Designing a minibinder against an Lcl C-terminal domain-containing protein

The target is the Lcl C-terminal domain-containing protein from a Gammaproteobacteria bacterium.

Target sequence: MNLFRCFFIILLGSVAGANSPAVMAQSCNSKILTTSPTQRFHDNQDGSITDQQTGLQWSRCSLGQHWNDNTCQNEARALPYVIVALVAKEGWRLPSISELSSLVELRCSNPAINNKIFPATASAVYWTATRFISRDGYFWQVHFLHGEAIPEKADSVAYVRWVRDP

Starting binder sequence: DEDEDEDEDEDEEEKEQLKRVLSRMLRRIGILREMLKEPDDDSDPNSSYRDKQLKMLIRQLEEIIQEIEAMLQ

This is the structural model for those sequences.
């Protein structure tokens, strides 16, 4: 009786946890003006995109993924800030808070980004290089569930979208 | 009549969703405005560029807030 009760409770808990929360589809309100229309971006056809509004070049995939077959493959990696600095590729950098916030699609959530341009973006926090000046050891992040700017400790983990200058 | 009841419930749910979107956007614009008040980072020669980008984002938010407020009238 006890073994079956523990087994059933574990299975029920696992099934309940597995069924609901993982991934809802992106939700966009077409009645709200887009801030990141697809035509704003030029596809460089090498896994990078040029934002024609700013001239900045962005990786289409998050750190840990790679561009292949017109999609971002593998899992994105969430890393502490100091590790991100160690794995930065030559010519690529973390964006500032204003640069990364400029990619937020205000009419969408889960994620709050144009997912035709930036497929497989995590609905989670992404690092910026901008220090939160009011508190040492904190940096600004963008949380792409709704596109909110959040200050967070550098030893927390967050995802990365690389940017580079033209 | 049941379709009307369902339509009325859907309208109320859509309005509640728009109110939540509005609340989030008002908080975001407040955060961006506070960032404009923060002193520049010593290491950033592009503080003028940062301020221009923040002001542009704030203006986009203001426009969308006005749209949502109009939808809620």
């Amino acid at each position: 009786m006890n073994l079956f009760r523990c087994f059933f409770i574990i299975l029920l808990g696992s099934v309940a946890g597995a069924n609901s929360p993982a991934v809802m589809a992106q939700s966009c309100n077409s009645k709200i003006l887009t801030t990141s229309p697809t035509q704003r971006f030029h596809d460089n056809q090498d896994g990078s995109i040029t934002d024609q509004q700013t001239g900045l070049q962005w990786s289409r995939c998050s750190l840990g993924q790679h561009w292949n077959d017109n999609t971002c493959q593998n899992e994105a990696r969430a890393l502490p800030y100091v590790i991100v600095a160690l794995v930065a590729k030559e010519g690529w950098r973390l964006p500032s808070i204003s640069e990364l916030s400029s990619l937020v699609e205000l009419r969408c959530s889960n994620p709050a980004i144009n997912n035709k341009i930036f497929p497989a973006t995590a609905s989670a926090v992404y690092w910026t290089a901008t220090r939160f000046i009011s508190r040492d050891g904190y940096f600004w992040q963008v949380h792409f569930l709704h596109g909110e700017a959040i200050p967070e400790k550098a030893d927390s983990v967050a995802y990365v979208r690389w940017v580079r200058d033209p | 009549d049941e379709d009307e009841d369902e339509d009325e419930d859907e309208d109320e749910e859509e309005k509640e969703q728009l109110k939540r979107v509005l609340s989030r956007m008002l908080r975001r614009i407040g955060i961006l405005r506070e960032m404009l008040k923060e002193p520049d980072d010593d290491s950033d020669p592009n503080s003028s560029y940062r301020d221009k980008q923040l002001k542009m984002l704030i203006r986009q938010l203001e426009e969308i807030i006005q749209e949502i407020e109009a939808m809620l009238q």

Every structure and effect described here comes from a computed prediction of the interface, not from measurement.

1. Are the binder substitutions R28->T and M35->Y, made together, likely to harm binding? Prediction: Yes, likely harmful. In the starting binder's first helix, R28 lies against target L106 and hydrogen-bonds to the backbone of target H146, while M35 rests on target I97 and W140. The variant cannot be placed reliably on the target. Threonine may lack the reach of arginine, or tyrosine may fit less easily than flexible methionine. The starting binder remains the current lead.

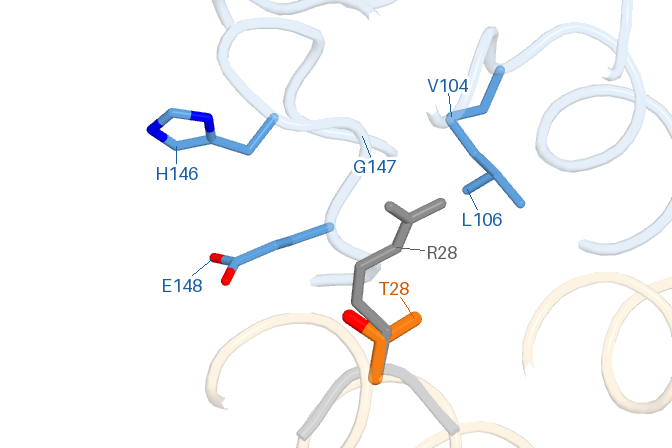
R28->T is laid onto the earlier design's pose, with the old side chain gray, the new one orange, and target V104, L106, H146, G147 and E148 blue. Each close-up shows one of several predicted models, with close polar atoms joined by dashes; the text goes by what most predictions agree on, which may be fewer bonds.

2. Weaker or stronger: the binder with I64->V? Prediction: Stronger. In the second helix, valine touches target I32 and L106 just as isoleucine does, while binder R28 loses its hydrogen bond to the backbone of target H146. These contacts do not explain the gain, though a smaller hydrophobic side chain may sit more comfortably here. This design becomes the current lead.

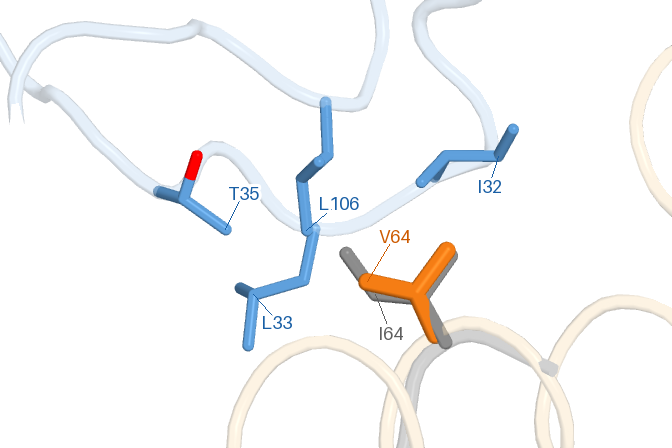
I64->V is shown with target I32, L33, T35 and L106.

3. Would R24->Y strengthen the binder's grip on the target? Prediction: No, it greatly weakens the modelled grip. R24, in the first helix, leans on target H146 and hydrogen-bonds to it. With tyrosine, no dependable bound arrangement emerges. A rigid, neutral ring may be a poor replacement for a flexible, positive side chain close to the target's acidic E148.

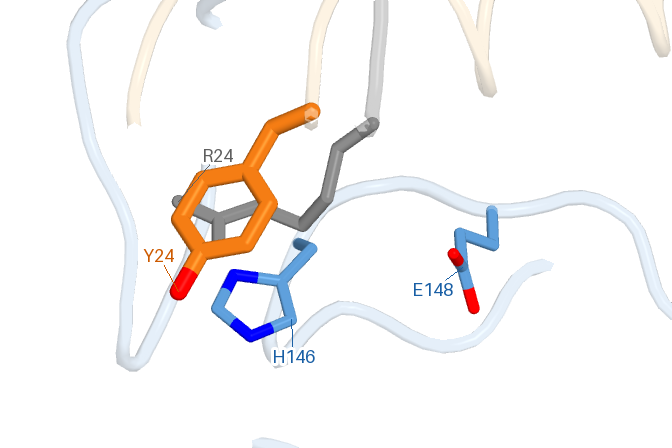
R24->Y is shown with target H146 and E148.

4. What's the verdict on V21->H? Prediction: Favourable, with binding expected to improve. V21, in the first helix, only grazes target I32, whereas histidine hydrogen-bonds to the backbone of target L106. Binder R28 also regains its bond to the backbone of target H146, although binder M71 loses contact with target I32. The longer, polar side chain plausibly helps by making a bond that valine's cannot. The current lead now carries H21 and V64.

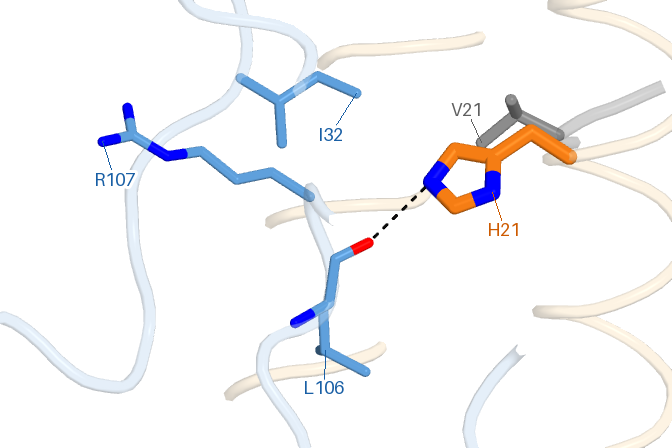
V21->H is shown with target I32, L106 and R107.

5. Verdict on M25->N? Prediction: Detrimental. Both side chains at this first-helix position merely brush target L106, but other contacts shift. Binder H21 trades its hydrogen bond for contact with target I32 and R107, and binder E14 settles against target K31. Binder R24 and Y49 stop packing against target E148 and E99, respectively. The cost may therefore be indirect, arising from how the helix sits.

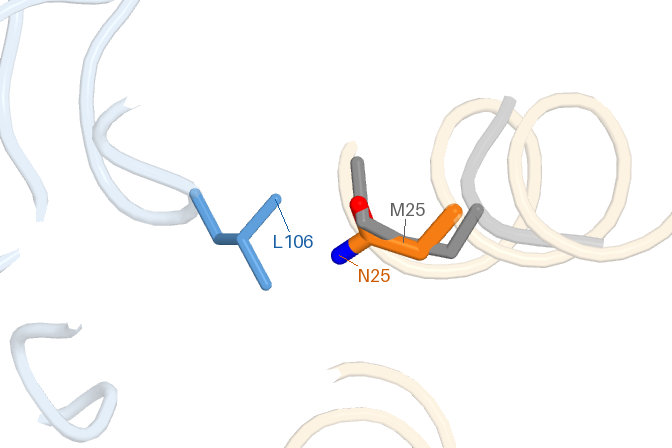
M25->N is shown with target L106.

6. Which direction does binding move with H21->T and I31->W? Prediction: Sharply downward. In the current lead's first helix, H21 bonds to the backbone of target L106 and I31 rests on target W140. The variant's position on the target is uncertain. Threonine may be too short to keep the bond, and tryptophan may crowd W140, but their effects cannot be separated.

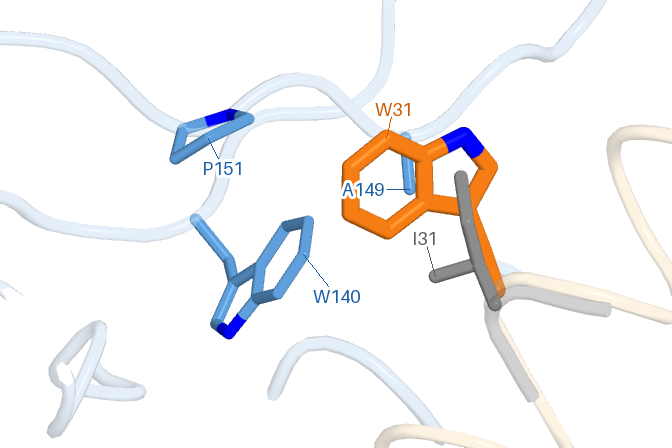
I31->W is shown with target W140, A149 and P151.

7. Is Q60->Y likely to harm binding? Prediction: Yes, likely very harmful. Q60, in the second helix, lies against target T35, and the tyrosine variant finds no convincing way to dock. A space that accepts slender glutamine may have too little room for an aromatic ring.

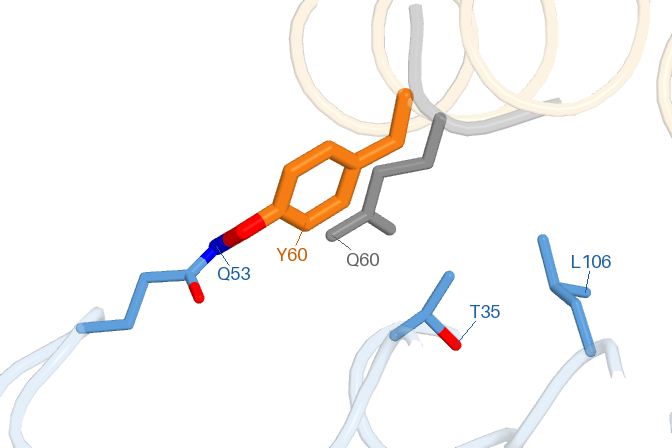
Q60->Y is shown with target T35, Q53 and L106.

8. Weaker or stronger: the binder with Q60->T? Prediction: Weaker. Threonine keeps the contact with target T35, while binder R24 no longer packs against target E148. The loss is milder than with tyrosine. Since both a shorter and a bulkier residue fall behind, glutamine's combination of reach and flexibility may be what suits this site.

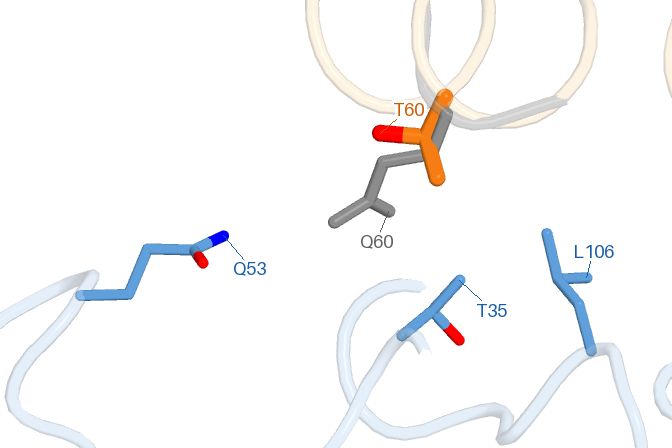
Q60->T is shown with target T35, Q53 and L106.

9. Would E38->Q with I68->Y tighten the binder's hold? Prediction: No, the hold is expected to be much weaker. In the binder's loop, E38 rests on target I133, which glutamine hardly reaches. In the second helix, tyrosine keeps the contact of I68 with target I32, and binder M71 joins it there. Binder H21 loses its bond to the backbone of target L106, and binder Y49 its packing against target E99. Either substitution could be unsettling the wider interface.

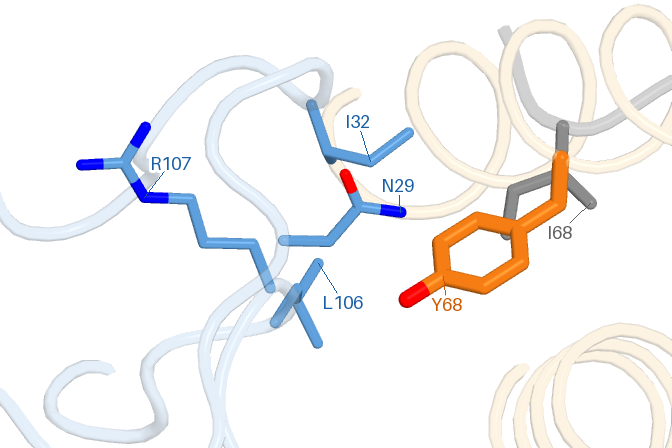
I68->Y is shown with target N29, I32, L106 and R107.

10. What's the verdict on L54->A? Prediction: Strongly unfavourable, with far weaker computed binding. L54, in the second helix, sits against S98 in a target helix. Trimming it to a methyl group leaves the binder without a reliable placement. This suggests that leucine's bulk matters even though its partner is a small polar residue.

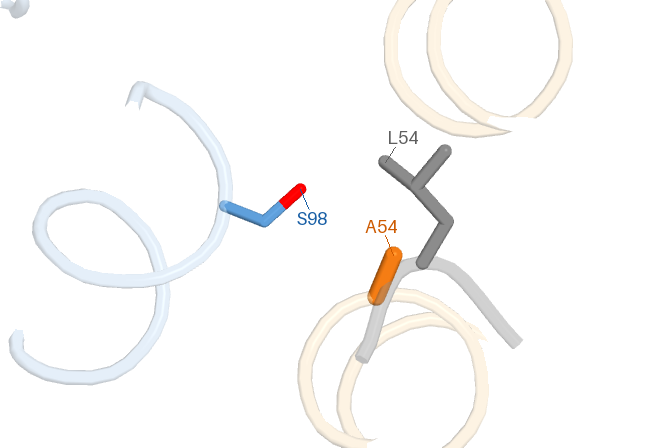
L54->A is shown with target S98.

11. Verdict on V64->L? Prediction: Highly detrimental. Binder V64 nestles against target I32 and L106, whereas leucine yields no trustworthy complex. Valine, isoleucine and leucine are all hydrophobic, so size and shape probably decide their order. Valine is the smallest, and leucine, which branches farther from the backbone than the other two, may put bulk where it does not fit.

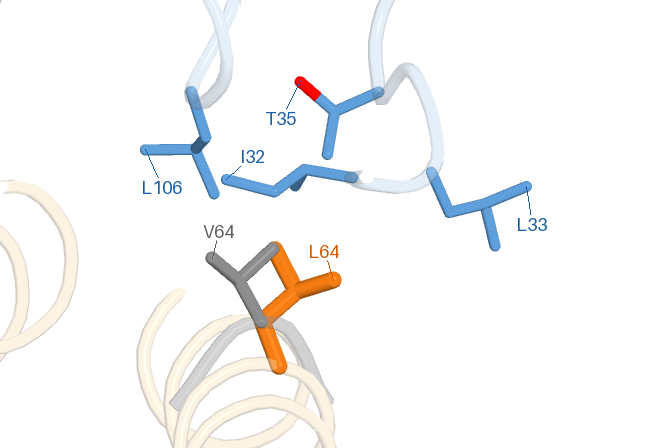
V64->L is shown with target I32, L33, T35 and L106.

12. Which way does binding move with L57->H and Q60->H? Prediction: Steeply downward. In the second helix, L57 covers target S98, S101 and S102, and Q60 meets target T35. With two histidines, the binding arrangement is unresolved. Flat, polar rings may match these surfaces poorly, but other changes at position 60 hurt on their own, so L57->H cannot be singled out.

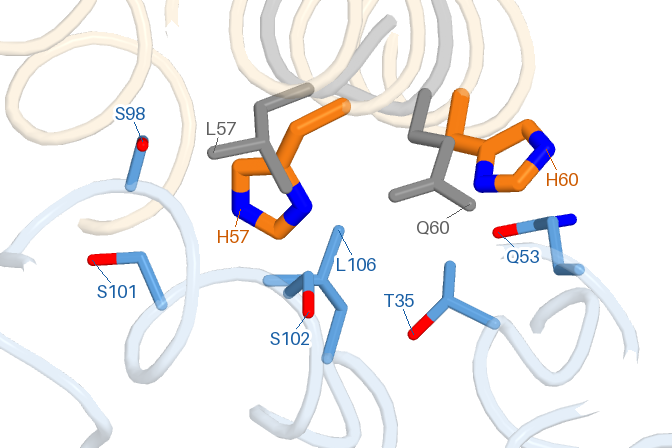
L57->H and Q60->H are shown with target T35, Q53, S98, S101, S102 and L106.

13. Are M56->H and M71->D likely to harm binding? Prediction: Yes, likely by a large margin. Both methionines belong to the second helix, with M56 against target Q53 and M71 against target K31. The variant has no well-defined seat on the target. Aspartate could in principle pair with lysine, but the two substitutions remove flexible nonpolar surface, which may matter more.

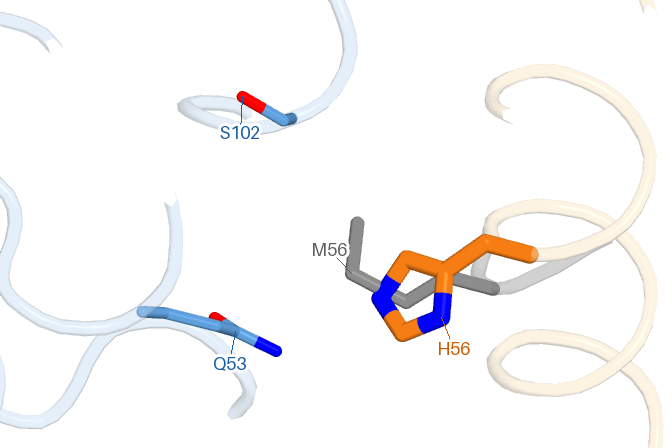
M56->H is shown with target Q53 and S102.

14. Weaker or stronger: the binder with R24->E and L61->M? Prediction: Much weaker. Binder position 24 still touches target H146 but leaves target E148, while position 61, in the second helix, stays on target L106. Binder R28 gains contact with E148 and loses its bond to the backbone of target G147. In the binder's loop, D41 replaces E38 on target I133 and forms a salt bridge with target R131. Binder Y49 also stops packing against target E99. Repulsion between the new glutamate and E148 is a plausible cause, though L61->M may contribute.

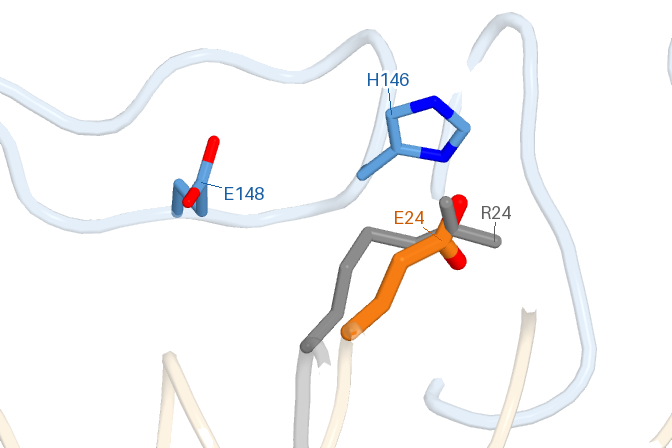
R24->E is shown with target H146 and E148.

15. Would Y49->K with Q53->M strengthen the binder's grip? Prediction: Yes, it strengthens modelled binding. Both positions are in the binder's second helix. Y49 touches and hydrogen-bonds to target E99, whereas lysine finds no lasting partner. Binder Q53 touches only target S98, but methionine spreads across target T54, S98 and E99. That broader packing may outweigh the lost bond, although neither substitution is tested alone. K49 and M53 join H21 and V64 in the current lead.

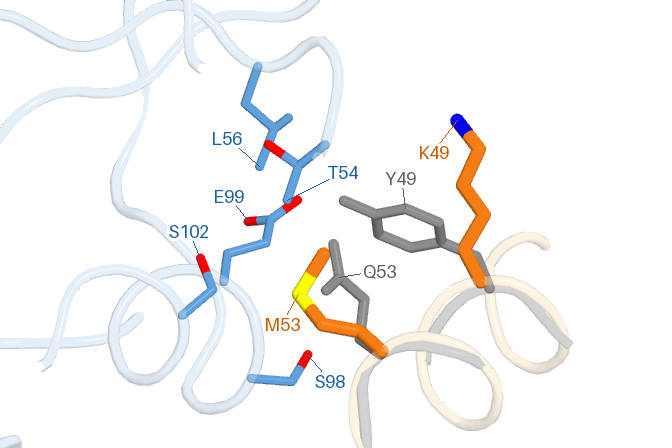
Binder Q53->M and Y49->K are shown with target T54, L56, S98, E99 and S102.

16. What's the verdict on R27->M with M35->E? Prediction: Very unfavourable, with much weaker binding expected. In the first helix, R27 forms a salt bridge with target E148, while its replacement makes no stable contact. M35 lies on target I97 and W140, whereas glutamate only skims those residues and target T130. The design both removes a charge pair and places a charge beside a hydrophobic patch, and either could be costly.

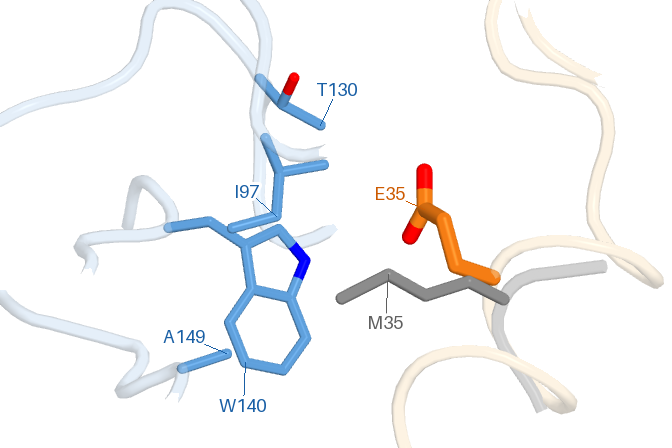
M35->E is shown with target I97, T130, W140 and A149.

17. Verdict on R27->S? Prediction: Neutral, with computed binding roughly unchanged. Serine gives up the salt bridge to target E148 and makes no persistent contact of its own. The bridge thus appears dispensable, perhaps because water competes well for these charges. By inference, M35->E is the likelier source of the previous design's loss. The current lead keeps R27.

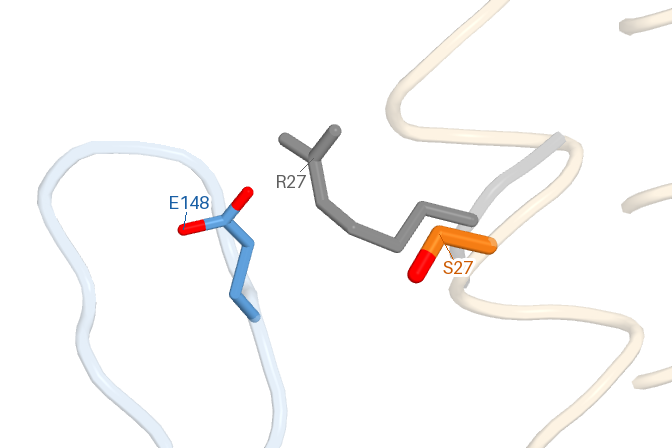
R27->S is shown with target E148.

18. Which direction does binding move with R28->L and L57->T? Prediction: Far downward. Binder R28 hydrogen-bonds to the backbone of target H146 and G147 and lies against G147, while binder L57 spans target S98, S101 and S102. The variant cannot be positioned with any certainty. Leucine's side chain cannot donate hydrogen bonds, and threonine covers less surface than the leucine it replaces, so both substitutions may contribute.

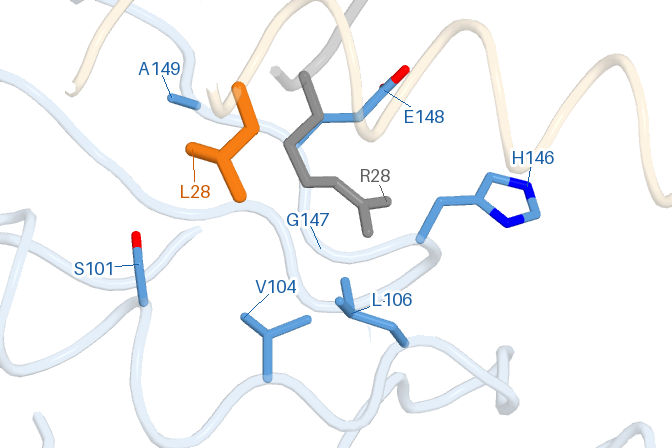
R28->L is shown with target S101, V104, L106, H146, G147, E148 and A149.

The best binder overall is design 15, which carries V21->H, Y49->K, Q53->M and I64->V. It is predicted to bind far better than the starting binder, and its interface is modelled with confidence.

Final binder sequence: DEDEDEDEDEDEEEKEQLKRHLSRMLRRIGILREMLKEPDDDSDPNSSKRDKMLKMLIRQLEEVIQEIEAMLQ

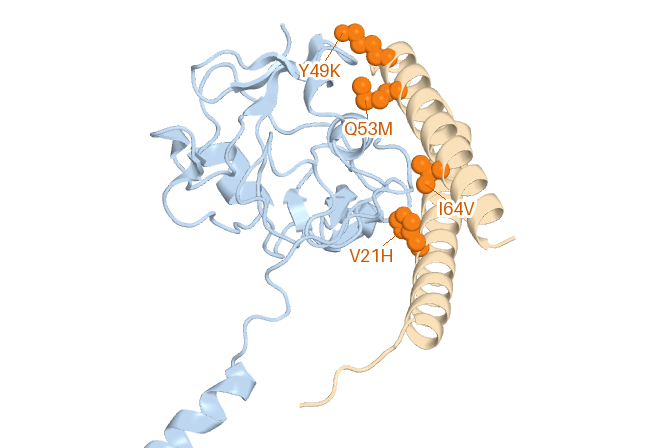
The whole final complex is shown with the target pale blue, the binder pale orange, and side chains that differ from the start as orange spheres.

Along the binder's first helix, the predictions favor side chains that can hydrogen-bond to the target's loops: histidine at 21 for the backbone of L106, arginine at 24 for H146, and arginine at 28 for the backbone of H146 and G147. They also favor keeping hydrophobic M25 near target L106, with I31 and M35 on the patch around target W140.

Along the second helix, they favor closely fitted, mostly nonpolar packing. Binder M53, L54 and L57 cover the target helix around S98, flexible Q60 meets target T35, and compact V64 sits against target I32 and L106. Support for binder positions 28, 31, 35, 53 and 57 is less direct, because they change only in paired substitutions.

The predictions argue against tyrosine at binder position 24 or 60, threonine at 60, asparagine at 25, alanine at 54, leucine at 64, and probably a negative charge at 24 or 35. They tolerate losing the salt bridge of binder R27 and, alongside Q53->M, the hydrogen bond of binder Y49, which suggests that snug packing deserves priority over preserving every polar contact.